# Reshaping a minibinder for a DinB-like protein

The starting design is a 63-residue minibinder that lays its second and third helices and its tail across a helical face of the target, a DinB-like domain-containing protein from the Bacteroidota/Chlorobiota group.

Target: MNSYYKKGPVPALLRVYNNTINEFISFLKIISNEEYIFIADAEAEDKDCRSIQTIISHIVNSGYGYAHYIRGAINVPSVRPDYKLILHGEIEKSLMNVFKFTEETFAGKEISYDEIDEKIVLTPWNNDLYSIESILEHAIVHILRHKNQIERFLEKIKIN

Starting design: MRRDRVKLTREEIEEIADRIRPRNSDFADVLLQLVDELGEDEVSPFLASVIERLLNGDDDDWV

Folding the sequences together gives this model.
């Protein structure tokens, strides 16, 4: 809680991430369970893109992943939660828990503007090193990309 | 160790946000929030790549 009012780049990025997550939760409130589980693209190669449910489950899993990668780079012990298919009633709590997990990554730590830009985070994506700032920005933008994808799925569902 | 940031004035960033807004208004708002919160007149290489993809019409592949 009090970390939201601290100066520095991590508190700044976390405020934007938290705001993005809360706006996303608000957007998701209009989606019924029927719409949520509907298989809108059964032919998609990526199973994570076949329904709003699988998209949300992917967002939650990826969000834990981003924090887990950072924890590895700054020597914070970490157990990444297993992939879980997120039920409609679990959406808000699951997204808030991802943010809490991300926030806890930095508990008691002070990261300077120089340090946040250092390319020290190893990810499984492409064997490149990323900065902490880049990973947090990635986490934020990832939500926005998938919100756009969900909007397109809702258009398909509305057409029947 | 080299920073590949793109230095921009606030006015230039607002112009970029306006160009992005028809493609993704949420990202335009988040871009402005990030710049405001970080207190920088720079855009990170990652955000620059997302901007470029959105301006080129790559809606599905910008992350």
């Amino acid at each position: 809680m009090n970390s939201y009012y601290k100066k520095g780049p991590v508190p700044a990025l976390l405020r934007v991430y938290n705001n993005t997550i809360n706006e996303f939760i608000s957007f998701l409130k209009i989606i019924s369970n029927e719409e949520y589980i509907f298989i809108a693209d059964a032919e998609a190669e990526d199973k994570d893109c076949r329904s709003i449910q699988t998209i949300i489950s992917h967002i939650v899993n990826s969000g834990y992943g981003y924090a887990h990668y950072i924890r590895g780079a700054i020597n914070v012990p970490s157990v990444r939660p297993d992939y879980k298919l997120i039920l409609h009633g679990e959406i808000e709590k699951s997204l808030m828990n991802v943010f809490k997990f991300t926030e806890e990554t930095f508990a008691g730590k002070e990261i300077s503007y120089d340090e946040i830009d250092e390319k020290i985070v190893l990810t499984p994506w492409n064997n490149d090193l990323y900065s902490i700032e880049s990973i947090l920005e990635h986490a934020i933008v990832h939500i926005l990309r998938h919100k756009n994808q969900i909007e397109r799925f809702l258009e398909k569902i509305k057409i029947n | 160790m080299r920073r590949d940031r793109v230095k921009l004035t606030r006015e230039e960033i607002e112009e970029i946000a306006d160009r992005i807004r028809p493609r993704n208004s949420d990202f335009a708002d988040v871009l402005l929030q990030l710049v405001d919160e970080l207190g920088e007149d720079e855009v990170s290489p990652f955000l620059a790549s997302v901007i470029e993809r959105l301006l080129n019409g790559d809606d599905d592949d910008w992350v």

Binder F27, V30, F46 and W62 gather around the hydrophobic target residues V141 and L144, with salt bridges toward the edges. All structures and outcomes here are predictions, and none comes from an experiment. Each design is built on and compared with the reference, the best design so far, and its swaps are kept only if it ranks better.

## 1. R3→I / F27→W / E37→D / L38→F

Binder R3 and E37 pair with target D117 and R15, F27 touches target V141 and L144, and L38 target P9 and L13. Is there room for bigger side chains at 27 and 38?

Result: The design ranks far worse, with no reliable pose. Crowding or lost salt bridges may be responsible.

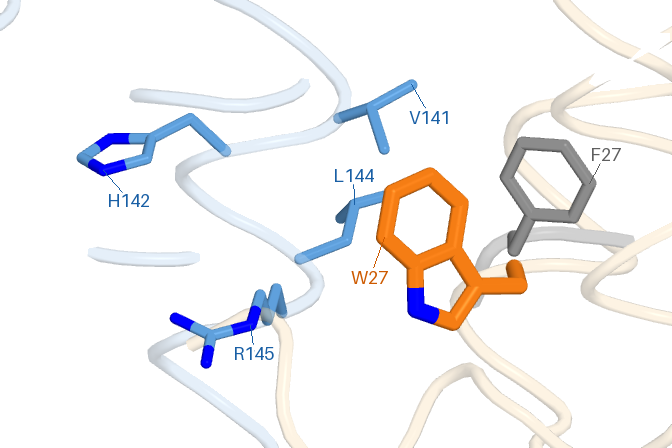
F27→W laid onto the earlier pose, old side chain gray and new orange, with target V141, H142, L144 and R145 in blue. Dashes in these pictures mark polar contacts in a single prediction; some don't hold up in repeat predictions, and the text doesn't count them.

## 2. R3→Y / N24→D / L38→I / D60→E

Binder R3 and D60 pair with target D117 and R152, N24 grazes target L144 and N148, and L38 rests on target P9 and L13. How do these mostly conservative swaps fare?

Result: This is a much poorer predicted binder. Its placement is too uncertain to reveal why.

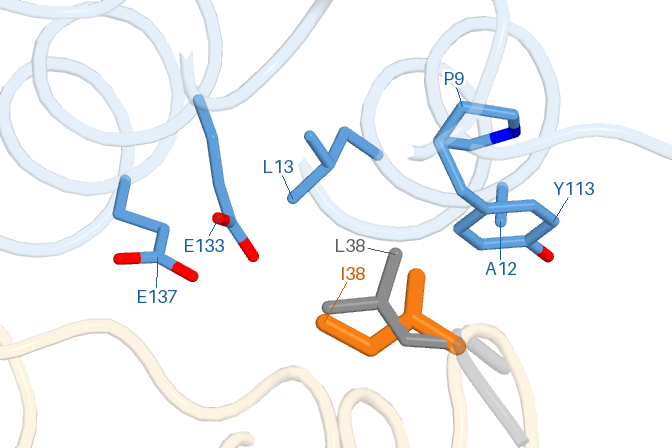
L38→I near target P9, L13 and Y113.

## 3. Q33→R / E40→I / D61→N / W62→Y

Binder Q33 touches target V16 and N19, E40 lies near target E133, D61 has no steady partner, and W62 covers target V141, L144 and R145. What follows from shedding two acids and shrinking a ring?

Result: The design comes out ahead in the prediction and becomes the reference. Y62 hydrogen-bonds to target N148 and the backbone of L144 and R145, while R33 keeps only target V16. The new bonds may help, as may removing a repulsive charge at 40.

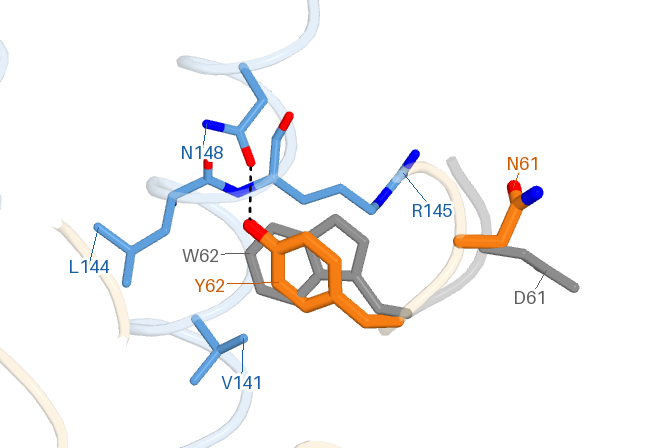
W62→Y / D61→N beside target V141, L144, R145 and N148.

## 4. R2→Q / F27→Y / E37→R / F46→K

Binder R2 grazes target D117, E37 pairs with target R15, and F27 and F46 share target V141. Do positive charges suit 37 and 46?

Result: The design falls far behind in the prediction and finds no dependable pose. R37 probably repels target R15, and lysine may replace ring packing badly.

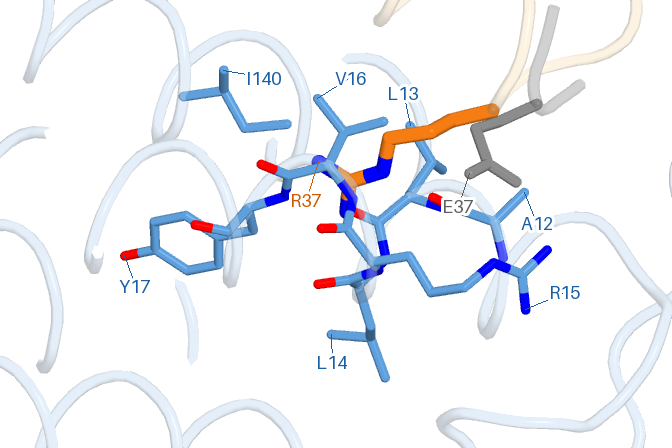
E37→R laid onto the earlier pose, near target A12, R15 and V16.

## 5. N24→Q / V43→I / D60→E / Y62→W

Binder N24 grazes target N148, Y62 hydrogen-bonds to it, D60 pairs with target R152, and V43 has no steady contact. What if all four grow?

Result: The ranking is about level, so the reference stays. E60 trades its salt bridge for a backbone hydrogen bond to target R145. W62 loses the hydrogen bonds but rests on target L144, perhaps compensating.

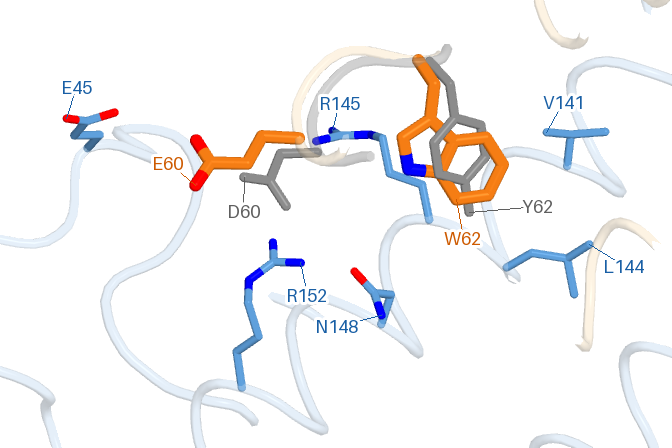
Y62→W / D60→E with target L144, R145, N148 and R152.

## 6. V30→F / R33→H / L34→I / E37→R

Binder V30 touches target L144, R33 and L34 touch target V16, and E37 pairs with target R15. How does helix 2 take this remodelling?

Result: The modelled interface deteriorates sharply. F30 reaches more of the target, but R37 faces target R15, a repulsion that may outweigh the added packing.

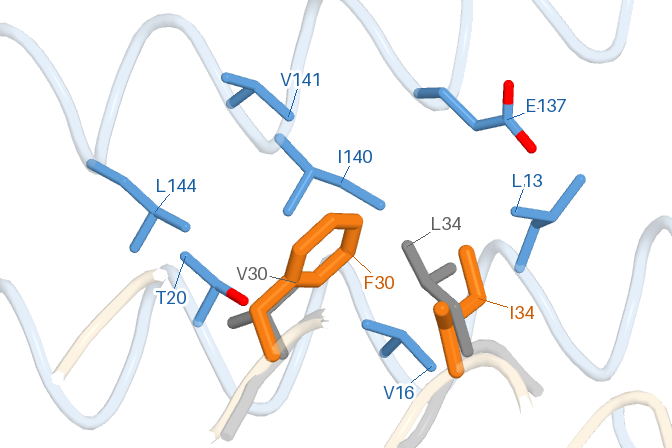
V30→F / L34→I among target L13, V16, I140 and L144.

## 7. R5→Q / F46→E / V50→A / Y62→I

Binder R5 pairs with target D117 and E133, while F46, V50 and Y62 all touch target V141. What happens without these two rings?

Result: The design is inferior by the score. E46 hydrogen-bonds to target H138 and I62 moves to target H146. Losing the R5 salt bridges and much of the cover on target V141 probably costs more.

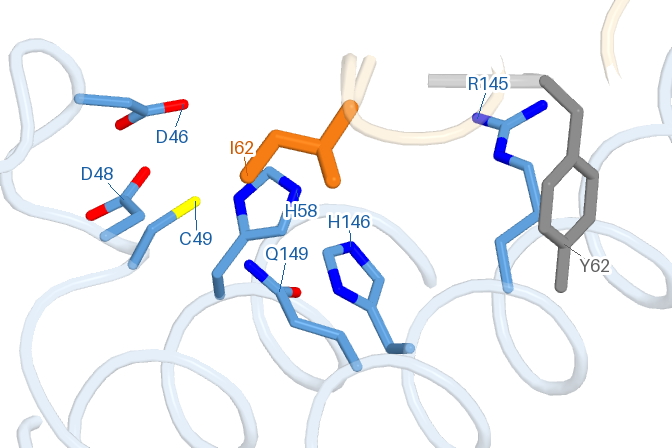
Y62→I, with the old binder laid onto the new pose, near target R145, H146 and Q149.

## 8. R2→L / L34→M / E37→Q / L47→K

Binder R2 grazes target D117, L34 touches target V16, E37 pairs with target R15, and L47 leans on target E137. Is trading an acid at 37 for a base at 47 worthwhile?

Result: It ranks far worse. K47 gains salt bridges to target E133 and E137, but Q37 holds target R15 by just a hydrogen bond, and binder V50 leaves target V141. Those losses may dominate.

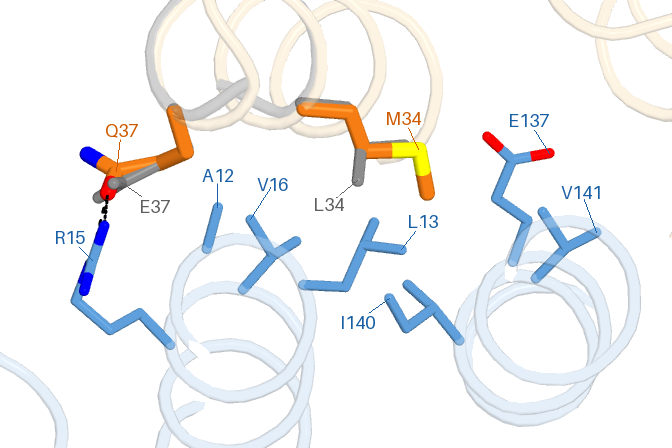
E37→Q / L34→M near target R15, V16, E137 and I140.

## 9. R5→E / V30→P / R33→K / I40→V

Binder R5 pairs with target D117 and E133, V30 and R33 touch target L144 and V16 respectively, and I40 skims target Y113. What do a charge reversal and a proline do?

Result: A far poorer predicted binder emerges, without a trustworthy pose. Proline probably disrupts helix 2, and E5 would face target acids.

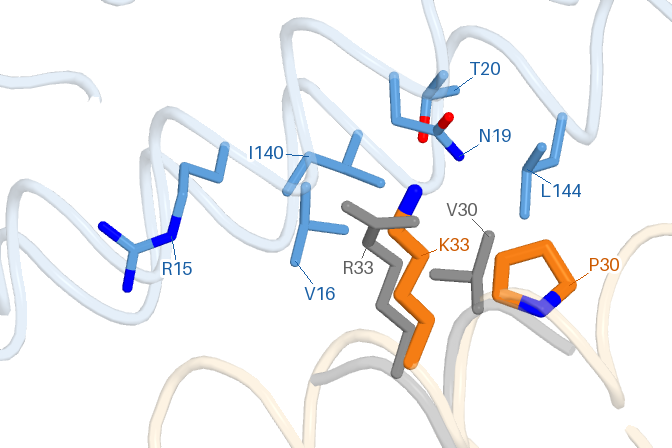
V30→P / R33→K laid onto the earlier pose, near target V16, N19 and L144.

## 10. V30→H / L38→V / F46→Y / D60→H

Binder V30 touches target L144, L38 target P9 and L13, and F46 target H138 and V141, while D60 pairs with target R152. Do polar rings and a shorter residue 38 fit?

Result: The prediction puts this design far behind. Y46 adds a hydrogen bond to target H138, but V38 loses contact and binder R33 and L34 leave target V16, suggesting that helix 2 loosens.

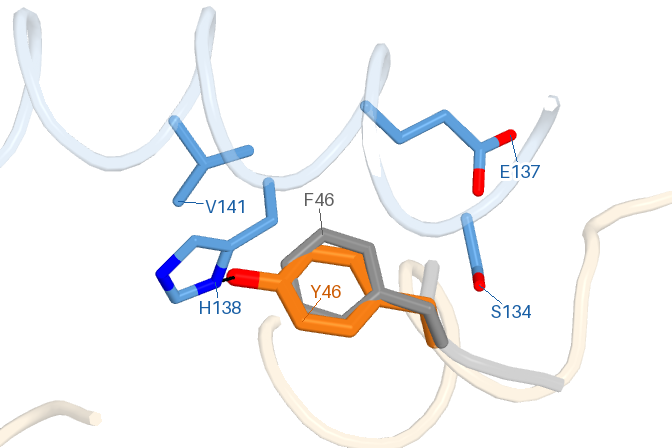
F46→Y against target S134, E137, H138 and V141.

## 11. R2→K / F27→V / R33→N / F46→L

Binder R2 grazes target D117, R33 touches target V16, and F27 and F46 meet target V141. Can aliphatic side chains stand in for the rings?

Result: The modelled interface deteriorates greatly. The pose shifts, and although V27 keeps its partners, L46 has no steady one. Smaller side chains may seat the binder less well.

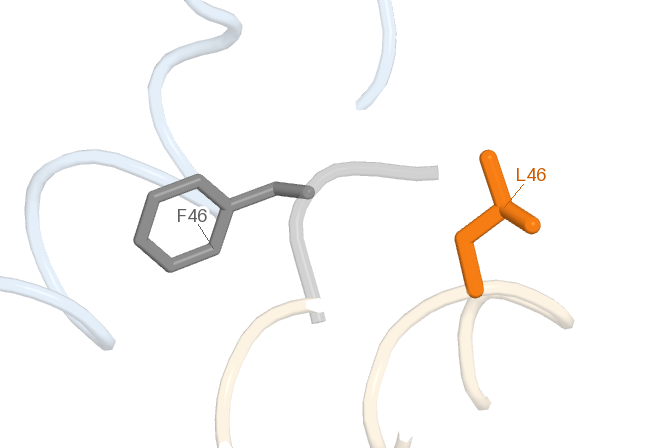
F46→L, with the old binder laid onto the new pose and no target residue close enough to draw.

## 12. N24→Q / R33→Q / L34→I / Y62→W

Binder R33 and L34 touch target V16, while N24 grazes target N148 and Y62 hydrogen-bonds to it. Does redistributing the polar groups matter?

Result: The score hardly moves, and the reference stands. Q24 and Q33 hydrogen-bond to target N148 and N19, and I34 adds target L13, possibly offsetting the lost Y62 bonds.

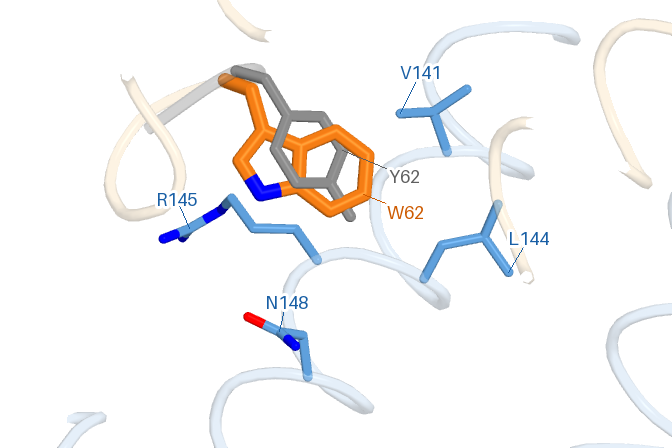
Y62→W beside target V141, L144, R145 and N148.

## 13. R2→V / V30→I / L38→M / L47→I

Binder R2 skims target D117, V30 touches target L144, L38 target P9 and L13, and L47 target E137. Are similar hydrophobic residues interchangeable here?

Result: The design is far inferior by the score and cannot be placed reliably. Exact shape may matter, though no single swap can be blamed.

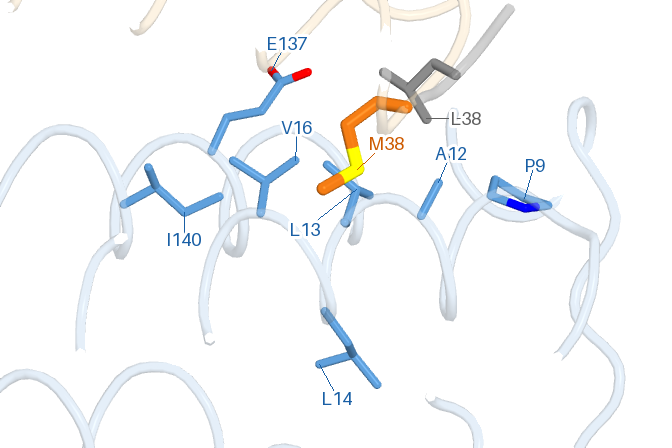
L38→M laid onto the earlier pose, near target P9, A12 and L13.

## 14. R3→H / D4→W / F46→W / D60→Y

Binder R3 grazes target D117, D4 and D60 pair with target K119 and R152, and F46 covers target S134, E137, H138 and V141. Can rings replace charges?

Result: This is a poorer predicted binder. W46 hydrogen-bonds to target H138 and Y60 lies on target V141 and R145, but these gains apparently do not repay the lost salt bridges.

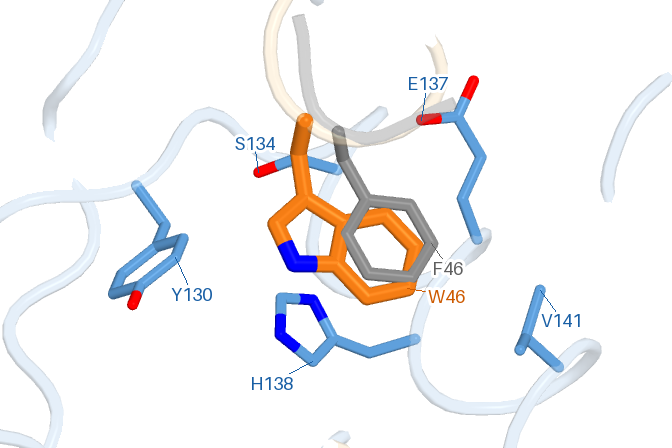
F46→W by target S134, E137, H138 and V141.

## 15. L8→F / R33→Q / N61→D / Y62→W

Binder L8 has no steady contact, R33 touches target V16, N61 skims target R145, and Y62 hydrogen-bonds to target N148. What if three starting residues return alongside F8?

Result: The design ranks worse. Q33 and W62 regain their original contacts. Both were tolerated in design 12, so F8 or D61 may be the cause, but the contacts do not explain it.

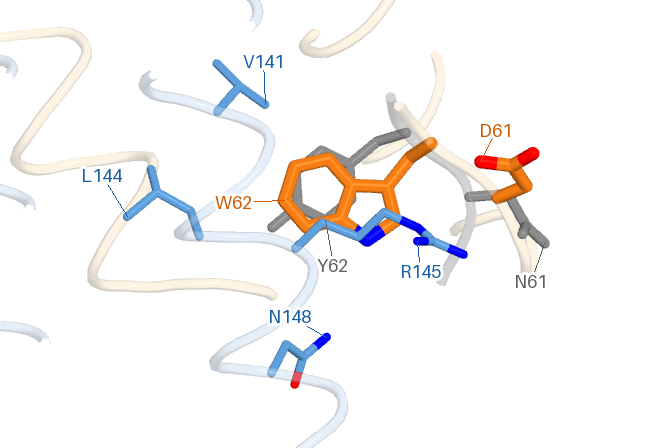
Y62→W / N61→D near target V141, L144, R145 and N148.

## 16. R3→F / R5→E / F46→Y / V63→F

Binder R3 grazes target D117, R5 pairs with target D117 and E133, and F46 and V63 both touch target H138 and V141. How do more aromatic, less positive ends fare?

Result: The design comes out behind in the prediction. Y46 hydrogen-bonds to target H138, but E5 disengages and Y62 loses its bond to target N148, both plausible costs.

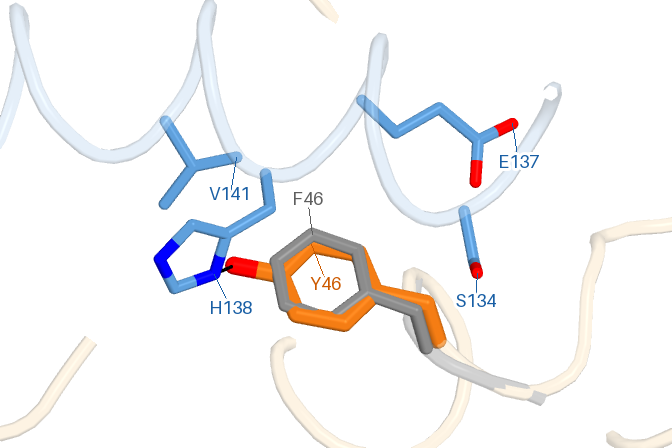
F46→Y with target S134, E137, H138 and V141.

## 17. R3→M / D4→N / E37→Q / L47→Q

Binder R3 skims target D117, D4 and E37 pair with target K119 and R15, and L47 leans on target E137. Can neutral amides do this work?

Result: The modelled interface deteriorates steeply. Q37 and Q47 hydrogen-bond to target R15 and E137, but both salt bridges vanish, suggesting that the charges matter.

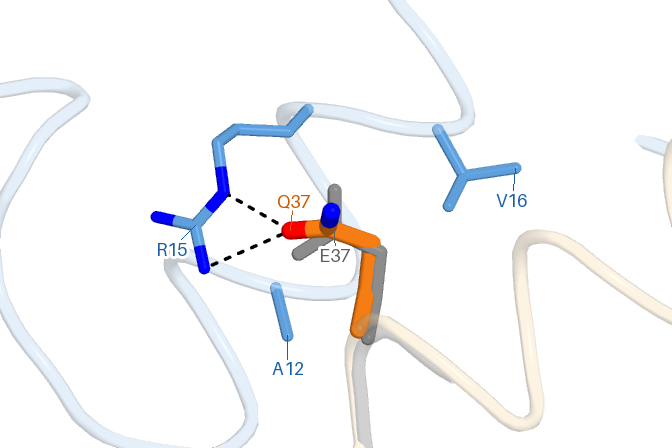
E37→Q beside target A12, R15 and V16.

## 18. R2→A / T9→S / L34→V / V63→I

Binder R2 grazes target D117, T9 has no steady partner, L34 touches target V16, and V63 target H138, V141 and R145. What comes of trimming three side chains and lengthening one?

Result: This is a better predicted binder and becomes the reference. V34 adds target L13, I63 trades target H138 for H142, and binder V30 reaches target I140, though V50 leaves target V141. A snugger fit is plausible, but no swap can be credited alone.

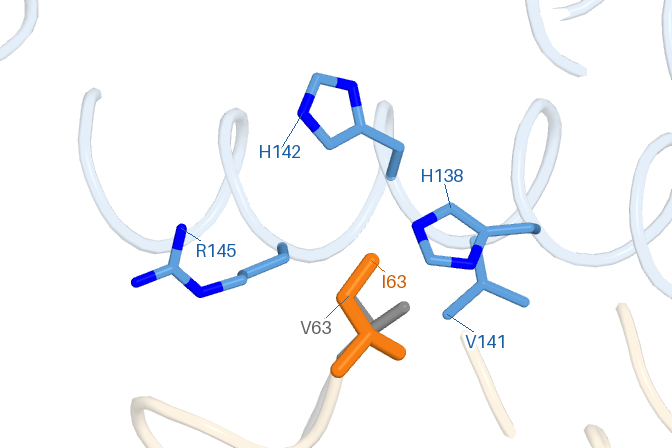
V63→I among target H138, V141, H142 and R145.

## What this target wants

Design 18 is the best overall. It also carries the swaps of design 3, ranks better than the start and has a confidently predicted interface.

Final design: MARDRVKLSREEIEEIADRIRPRNSDFADVLLRVVDELGIDEVSPFLASVIERLLNGDDDNYI

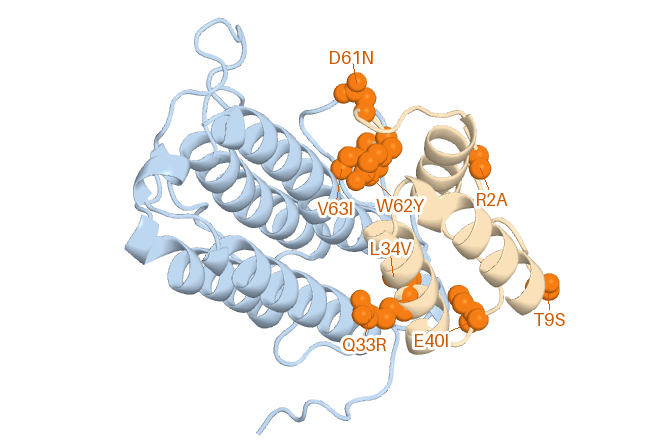
The final complex, target pale blue and binder pale orange, with side chains that differ from the start as orange spheres.

Because swaps came in groups, preferences at single positions are inferences. The predictions favor a closely fitted hydrophobic centre: binder F27, V30 and F46 around target V141 and L144, and L38 against target P9 and L13. A branched hydrophobic residue at binder 34 suits target L13 and V16. In the binder's tail, tyrosine or tryptophan serves at 62 and valine or isoleucine at 63.

Around this centre, the predictions favor complementary charges: binder E37 at target R15, binder R5 at target D117 and E133, and perhaps an uncharged binder residue 40. They disfavor neutralizing or reversing the charge at binder 5 or 37, and replacing F27, V30, L38, F46 or L47, even when the replacement adds a hydrogen bond or salt bridge.